Designing a nanobody against a long-chain-fatty-acid–CoA ligase

A phenylalanine on a short helix marks this site, with leucines, a second phenylalanine and polar loop residues around it. The target is a long-chain-fatty-acid–CoA ligase from environmental samples, possibly just one domain of it, and the binder is a nanobody. All structures and binding effects here are computed rather than measured.

Target sequence: MAALGTKNRMGDEMDEFVEINGTRVEMAELAASVMSELLDRESCAPDDNFFLLGGDSLLAVTAARRLSQKAGRPVAAQDIFLNPTPDELGAFLRTTPVAAHQR

Starting nanobody: QVQLQESGGGLVQAGGSLRLSCAASGSTSSIGTVGWYRQAPGKQRELVAVIVGGGTFYADSVKGRFTISRDNAKNTVYLQMDSLRPEDTAVYYCNAKLYGYAGAQYWGQGTQVTVSS

Here is the predicted structure of the unmutated complex.
């Protein structure tokens, strides 16, 4: 089990998912969920580009903050610009170290 | 395949301006993200600016002084650099990333910018 809210048994290990409200969520699905919320869409496909669907610099800051909180790892606005699709951002999240002060 | 060619570098005094160009050729219709990076001697390459769709991003060190723009008719991305400082001295590289997940990336060969005090 690798969960932000309770415990990450192997803190420096890459995680493929986080637990949200009792449900395991893959990193790409987490990214798609945050993107769809901010773009006011029902969903985002794995290769949907945040900025081509109406995202902008302000929304990218908000996306980074929400993703950082939900995934338990640092995300900055530039990471959204460099990884603008759910698949790319999910891959980025899986390789990003868990925040040091967490556990 | 995409080929990128940077131009517009040179020697300039502090406070001056330069405009870098990144001209793309080949299969350019799939280019989604274009970024400018720079690498000073002895330092790691760092992101300077990105343009993707209608969005732009700037590193804090250049915000307010540099402007990235795209001319799709010419398949060229520009970096307008104003109020240049000696610490902006570096080789500047253009990077293009194709649309879609895991899209191929292409790099130019770089153009030298030297800002004298």
């Amino acid at each position: 089990m690798a969960a932000l809210g309770t415990k990450n048994r192997m803190g420096d290990e890459m995680d493929e998912f986080v637990e949200i409200n009792g449900t395991r969520v893959e990193m790409a699905e987490l990214a798609a969920s945050v993107m769809s919320e901010l773009l006011d869409r029902e969903s985002c496909a794995p290769d949907d580009n945040f900025f081509l669907l109406g995202g902008d610099s302000l929304l990218a800051v908000t996306a980074a903050r929400r993703l950082s909180q939900k995934a338990g790892r640092p995300v900055a606005a530039q990471d959204i610009f460099l990884n603008p699709t759910p698949d790319e951002l999910g891959a980025f999240l899986r390789t990003t170290p868990v925040a040091a002060h967490q556990r | 395949q995409v080929q990128l060619q940077e131009s517009g570098g040179g020697l300039v005094q502090a406070g001056g301006s330069l405009r870098l160009s990144c001209a793309a050729s080949g299969s350019t219709s799939s280019i989604g993200t274009v970024g400018w990076y720079r690498q000073a001697p002895g330092k790691q390459r760092e992101l300077v600016a990105v343009i993707v769709g209608g969005g732009t991003f700037y590193a804090d060190s250049v915000k307010g002084r540099f402007t990235i723009s795209r001319d799709n008719a010419k398949n060229t991305v520009y970096l307008q650099m104003d109020s240049l400082r000696p610490e902006d001295t570096a080789v500047y590289y253009c990077n293009a990333k194709l649309y879609g997940y895991a899209g191929a990336q292409y790099w130019g060969q770089g153009t030298q910018v030297t800002v004298s005090s």

Numbering runs sequentially along each chain, without an antibody scheme, and edits always refer to the binder. At the start, V52 in CDR2 packs against target F51 and F81, F57 against target Q78 and F81, and framework L47 against target Q78 and L82. In CDR3, K97 hydrogen-bonds to the backbone of target L82 and forms a salt bridge with target E88, while Y99 rests on target L52 and Y101 on target D87. This design is the first lead.

1. The candidate with T33V and F57E is classified as strongly affinity-reducing in the prediction, and the lead stands. No reliable pose emerges. T33 in CDR1 only grazes target F81 and P84, whereas F57 lies against target Q78 and F81. Replacing that ring with a carboxylate plausibly costs nonpolar packing, though the two edits cannot be separated.

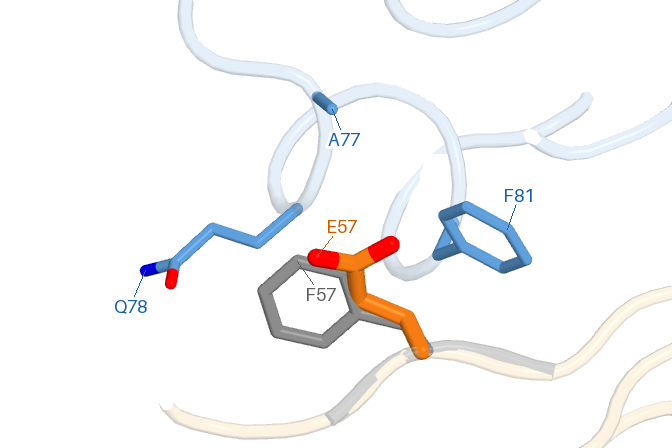
F57E laid onto the earlier pose near target A77, Q78 and F81, with the old side chain gray, the new one orange and target residues blue. Throughout, dashed lines are the polar contacts of just the one model drawn; some don't hold up in repeat predictions, and the text doesn't count them.

2. In the G55A, Y101R variant, predicted recognition of the target is far better, and it becomes the current lead. Binder G55 in CDR2 hardly reaches target F51 and F81; alanine packs against both, suggesting that its methyl fills a small hydrophobic gap. R101 gives up the tyrosine's contact with target D87 and only brushes target E88, so its contribution is unclear.

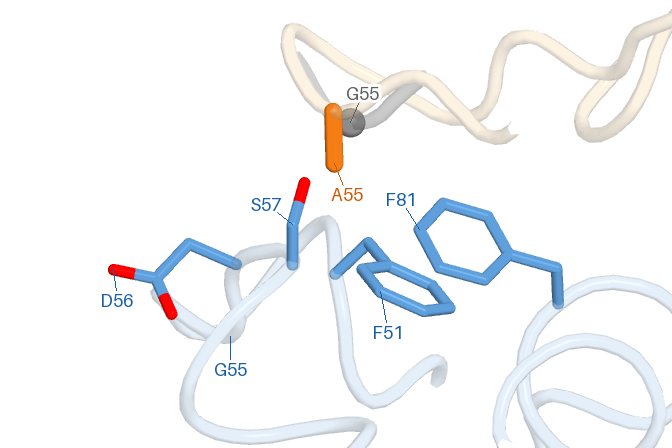
G55A beside target F51, S57 and F81.

3. The F57G, K97R variant is expected to bind much more weakly than the current lead, and is dropped. The model cannot place it with confidence. Glycine removes the ring that covers target A77, Q78 and F81. Arginine keeps the positive charge, but its broader tip may not fit where lysine reaches the target's L82 backbone and E88.

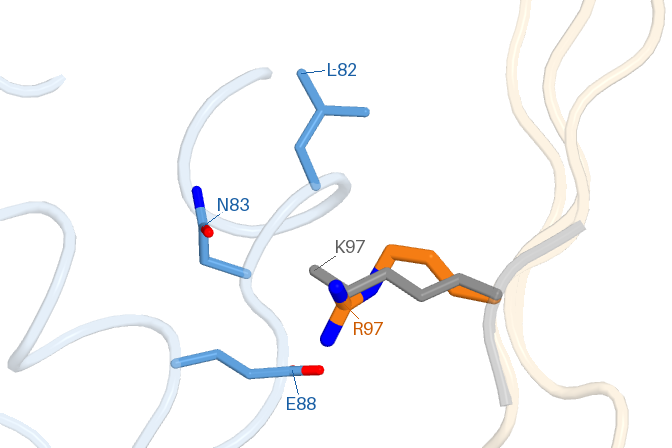
K97R laid onto the earlier pose near target L82, N83 and E88.

4. Relative to the current lead, A55D with K97Y is predicted to bind far worse, and neither edit is kept. Again the pose is uncertain. Aspartate would bring charge against target F51 and F81, while tyrosine lacks the ammonium group behind both of K97's polar interactions. Either could be costly.

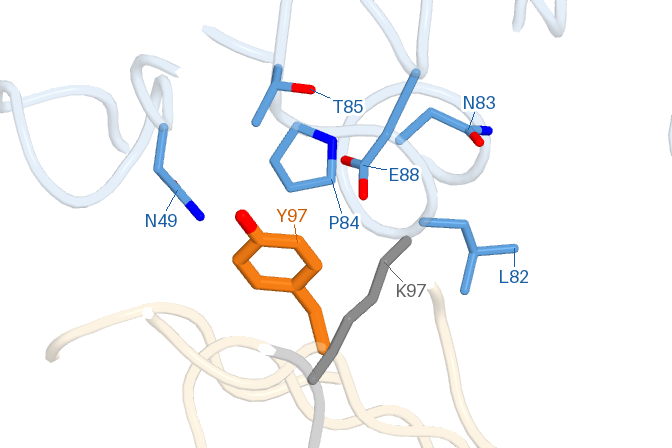
K97Y among target L82, N83, P84 and E88.

5. Carrying G53A and Y99F, the nanobody is predicted to be a stronger binder, and takes over as the current lead. G53 in CDR2 merely skims target L52, whereas A53 packs against target F51. F99 keeps the tyrosine's contact with target L52 without the hydroxyl. Both edits make the surface more nonpolar, which may suit these hydrophobic partners.

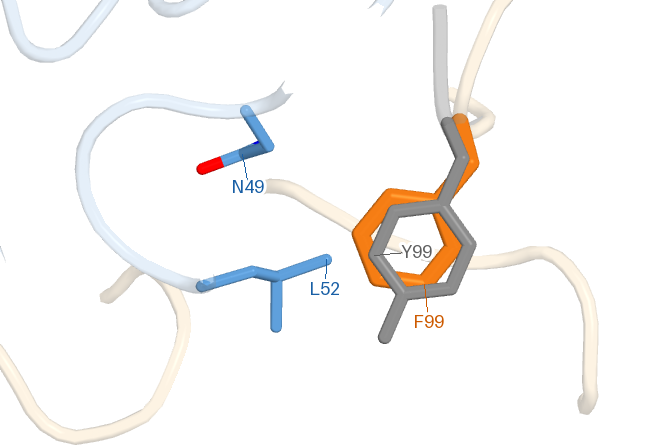
Y99F beside target N49 and L52.

6. For V52P with T56E, the predicted classification is strongly affinity-reducing, so the lead is unchanged. Proline extends position 52's packing from target F51 to F81 and P84, and E56 stays marginal, like the threonine. However, binder A53 loses target F51, binder A55 loses target F81, and K97 trades its salt bridge for a hydrogen bond to target N83. Proline may reshape CDR2 at its neighbors' expense.

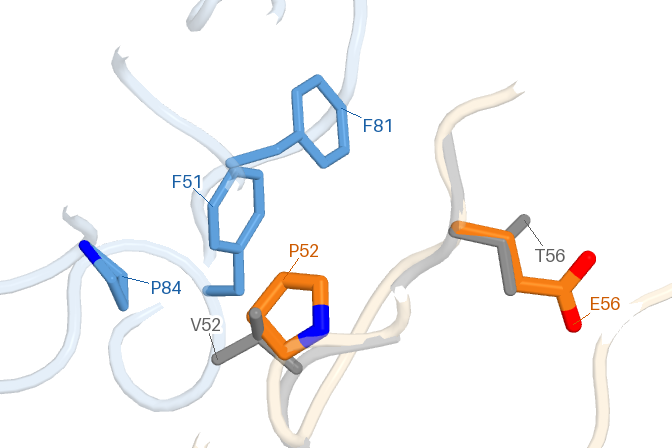
V52P and T56E near target F51, F81 and P84, with the old binder laid onto the new pose.

7. In the F57T, F99S, A102N variant, modelled recognition is much poorer, and it is set aside. Threonine keeps target F81 but loses A77 and Q78, and serine lets go of target L52. Position 102 in CDR3 makes no lasting contact either way. The pose shifts and R101 meets target D87, which apparently cannot make up for the lost aromatic packing.

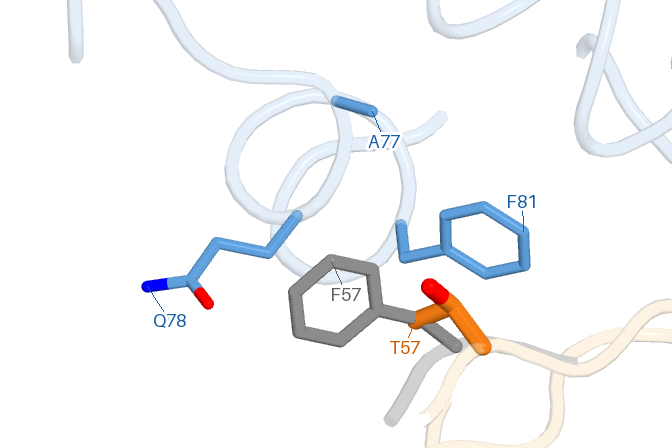
F57T beside target A77, Q78 and F81.

8. The T56L, F57H variant is predicted to bind more weakly than the current lead, which stays. Position 56 gains a backbone hydrogen bond to target S57, and histidine still reaches target A77, Q78 and F81. The contacts alone do not explain the decline; a smaller, more polar ring may cover this patch less well.

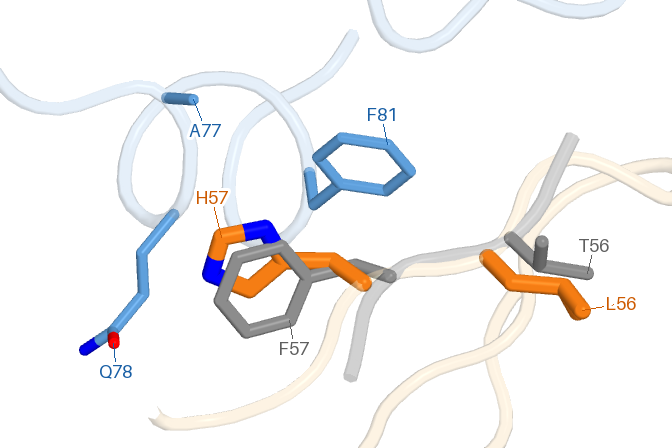
F57H and T56L, with target A77, Q78 and F81.

9. Relative to the current lead, the combination T33P, F57W and F99V is predicted to bind better, and all three edits carry forward. Proline packs against target L82 and P84, where threonine hardly engaged. Tryptophan spreads a larger ring over target A77, Q78 and F81, and position 99 moves from target L52 to T85. Binder V52 gains target F81, while K97 exchanges its salt bridge for a hydrogen bond to target N83. Closer nonpolar packing is a plausible cause, and the salt bridge appears dispensable.

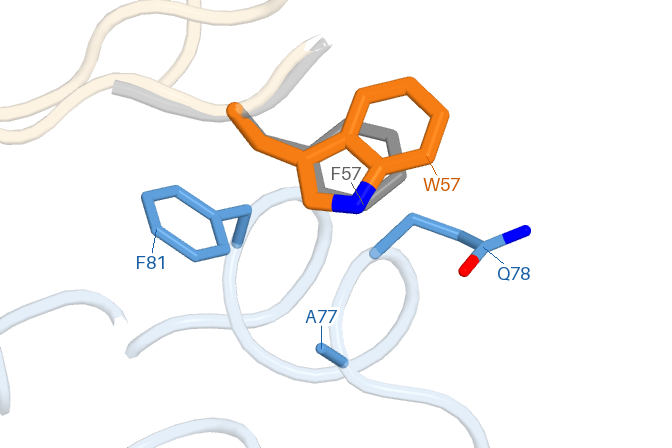
F57W beside target A77, Q78 and F81.

10. Carrying V50A and T56V, the nanobody is expected to be a much weaker binder, and the lead holds. V50 in CDR2 packs against target F81 and L82, but alanine reaches only F81. Position 56 remains at the fringe, near target S57 and F81, so a cavity beside L82 is the likelier explanation.

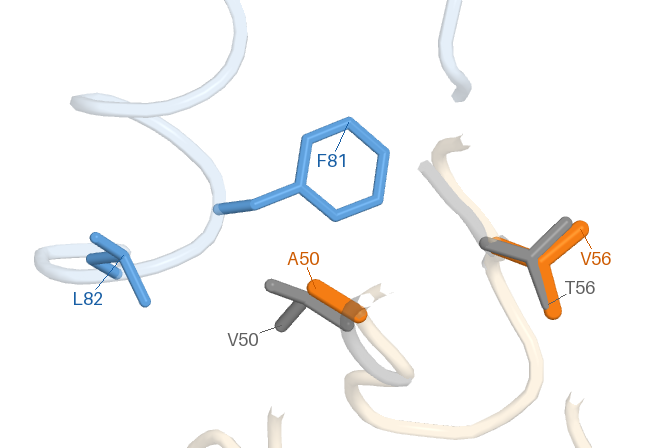
V50A and T56V, with target F81 and L82.

11. The candidate with P33D, V52A and L98W is classed as sharply reducing predicted affinity, and is discarded. It has no dependable pose. Aspartate would put charge against target L82 and P84, and alanine shortens a valine that spans target F51, F81 and P84. L98 in CDR3 only grazes target E88, so the tryptophan's effect is hard to judge.

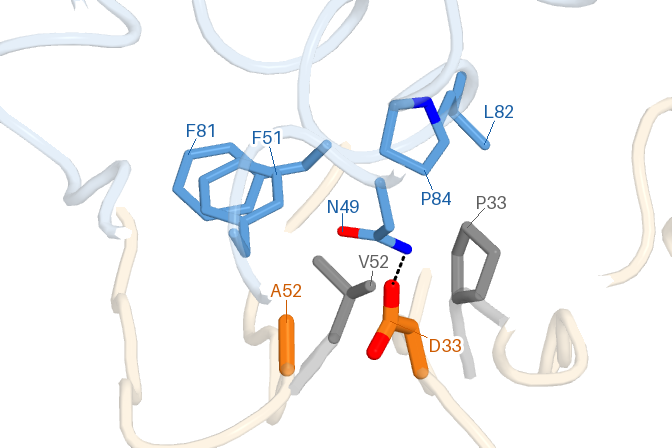
V52A and P33D among target F51, F81, L82 and P84.

12. In the P33M, V50Y variant, computed recognition is far poorer, and the lead remains. No convincing complex is modelled. Binder P33 and V50 both rest on target L82, with target P84 and F81 on either side, and larger side chains may crowd that shared space.

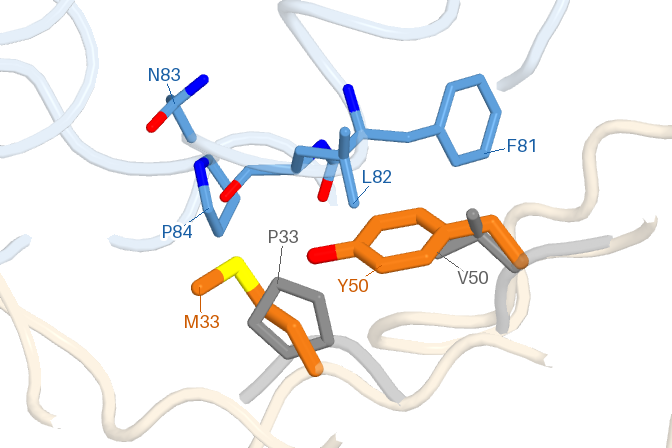
P33M and V50Y laid onto the earlier pose near target F81, L82 and P84.

13. The W57S, L98Y variant is expected to bind far more weakly than the current lead, and is not kept. Serine retains target F81 but gives up A77 and Q78, while Y98 stays peripheral. Binder V50 loses target L82 and K97 loses target N83, although R101 gains a salt bridge to target D87. The large ring may help seat the whole interface.

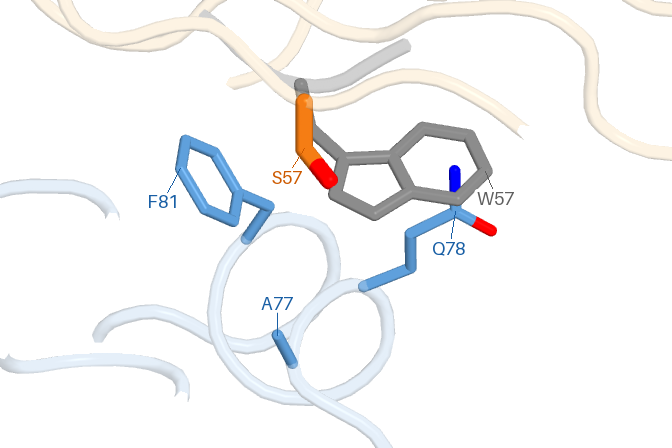
W57S beside target A77, Q78 and F81.

14. Relative to the current lead, P33F with V99I is predicted to bind much worse, and both are dropped. Phenylalanine keeps target L82 but loses P84, and isoleucine no longer holds target T85. Binder V50, V52 and K97 lose target L82, F81 and N83 respectively, while R101 pairs with target D87. Added bulk may be prying the surfaces apart.

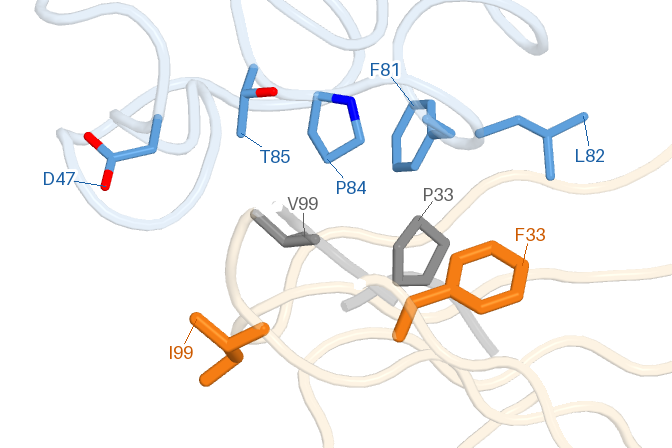
P33F and V99I near target F81, L82, P84 and T85.

15. Carrying P33I, K97Y and R101S, the nanobody is modelled as a far weaker binder, so nothing carries forward. Its placement is unresolved. R101 has no stable contact to lose, which points toward the other edits: isoleucine replaces the compact ring against target L82 and P84, and tyrosine is unlikely to reproduce lysine's hydrogen bonds to the target's L82 backbone and N83.

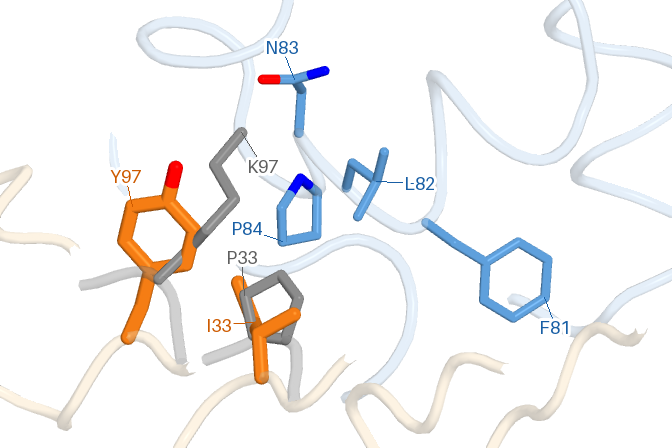
K97Y and P33I laid onto the earlier pose near target L82, N83 and P84.

16. For V50G, W57Y and G103V, the predicted classification is strongly affinity-reducing, and the lead stays. No trustworthy pose is found. Glycine strips away the side chain against target F81 and L82, tyrosine offers target A77, Q78 and F81 a smaller ring, and position 103 in CDR3 has no regular contact in the lead. With valine removed too, this says little about tyrosine alone.

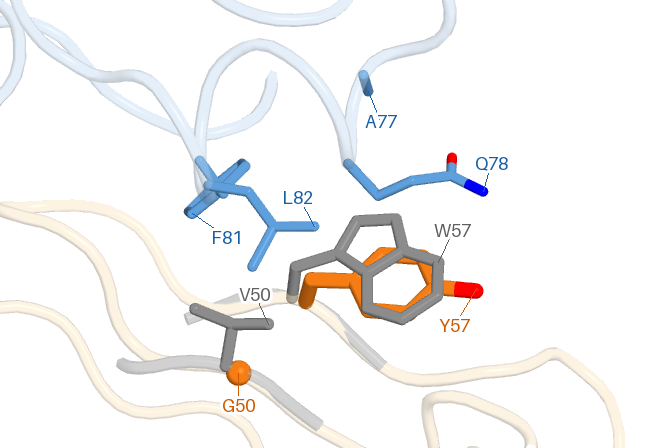
W57Y and V50G laid onto the earlier pose near target A77, Q78, F81 and L82.

17. In the V50I, A53M, A55W variant, predicted recognition is much poorer, and it is set aside. Isoleucine adds target Q78 to F81 and L82, methionine keeps target F51 and L52, and tryptophan keeps target F51 but swaps F81 for D56. Binder T56 gains a backbone hydrogen bond to target S57, yet framework L47 loses target L82. Together, the larger residues may overfill the interface.

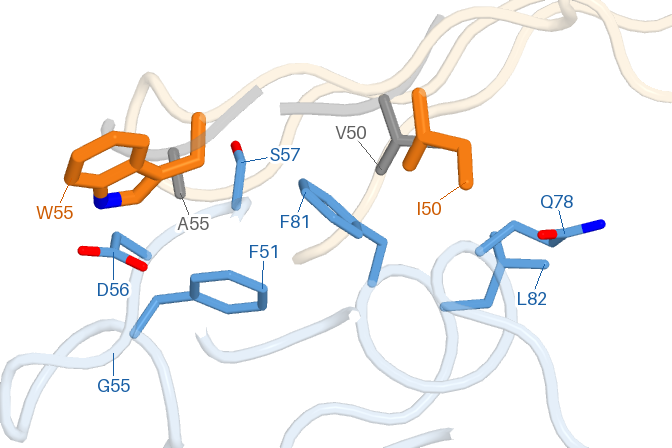
A55W and V50I near target F51, D56, Q78, F81 and L82.

18. The V50H, A55T, G103A variant is expected to bind much more weakly than the current lead, and is dropped. The model settles on no clear pose. Histidine would bring a polar ring against target F81 and L82, and threonine a hydroxyl and extra bulk against target F51 and F81. G103 has no persistent contact, so the CDR2 edits are the likelier causes.

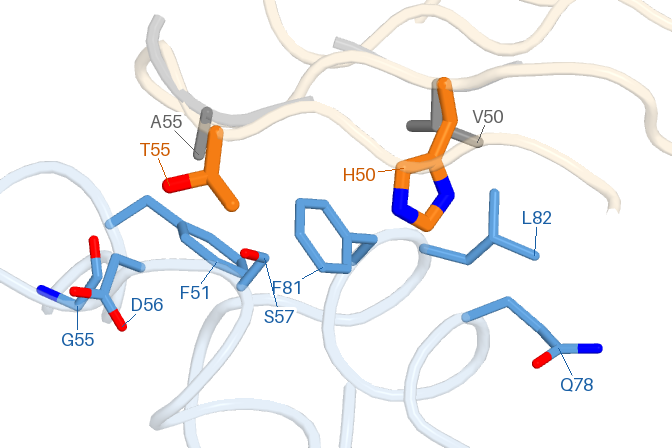
V50H and A55T laid onto the earlier pose near target F51, F81 and L82.

The best design overall is candidate 9, which differs from the start by T33P, G53A, G55A, F57W, Y99V and Y101R. Its interface is confidently modelled, and it is predicted to bind far better than the starting nanobody.

Final sequence: QVQLQESGGGLVQAGGSLRLSCAASGSTSSIGPVGWYRQAPGKQRELVAVIVAGATWYADSVKGRFTISRDNAKNTVYLQMDSLRPEDTAVYYCNAKLVGRAGAQYWGQGTQVTVSS

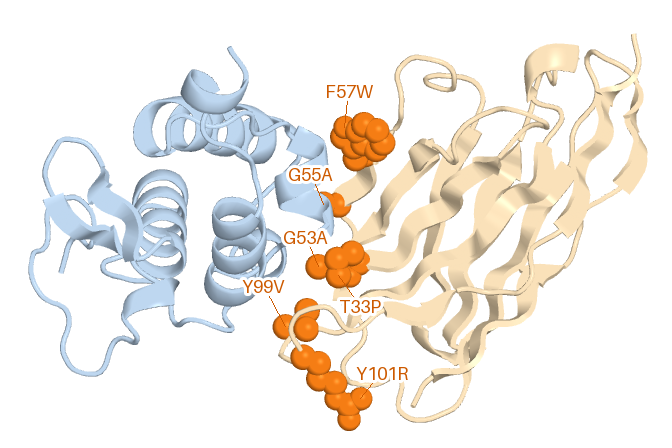
The final complex, with the target pale blue, the binder pale orange and side chains that differ from the start as orange spheres.

What this target wants, according to the predictions, is closely fitted nonpolar packing around its F51, F81 and L82. Because every candidate combines edits, preferences at single positions remain inferences. The predictions favor a large hydrophobic ring at binder position 57, with tryptophan covering target A77, Q78 and F81. They favor valines at 50 and 52, alanines at 53 and 55, and proline at 33 against target L82 and P84, with framework L47 alongside. In CDR3, they favor lysine at 97 for hydrogen bonds to the target's L82 backbone and N83, and accommodate valine at 99 against target T85.

The predictions argue against small or polar residues at 57, charge against the hydrophobic patch, replacing K97, shrinking V50 or V52, and adding bulk at 33, 50 or 55. A new salt bridge or hydrogen bond at the rim does not appear to repay lost packing at the center.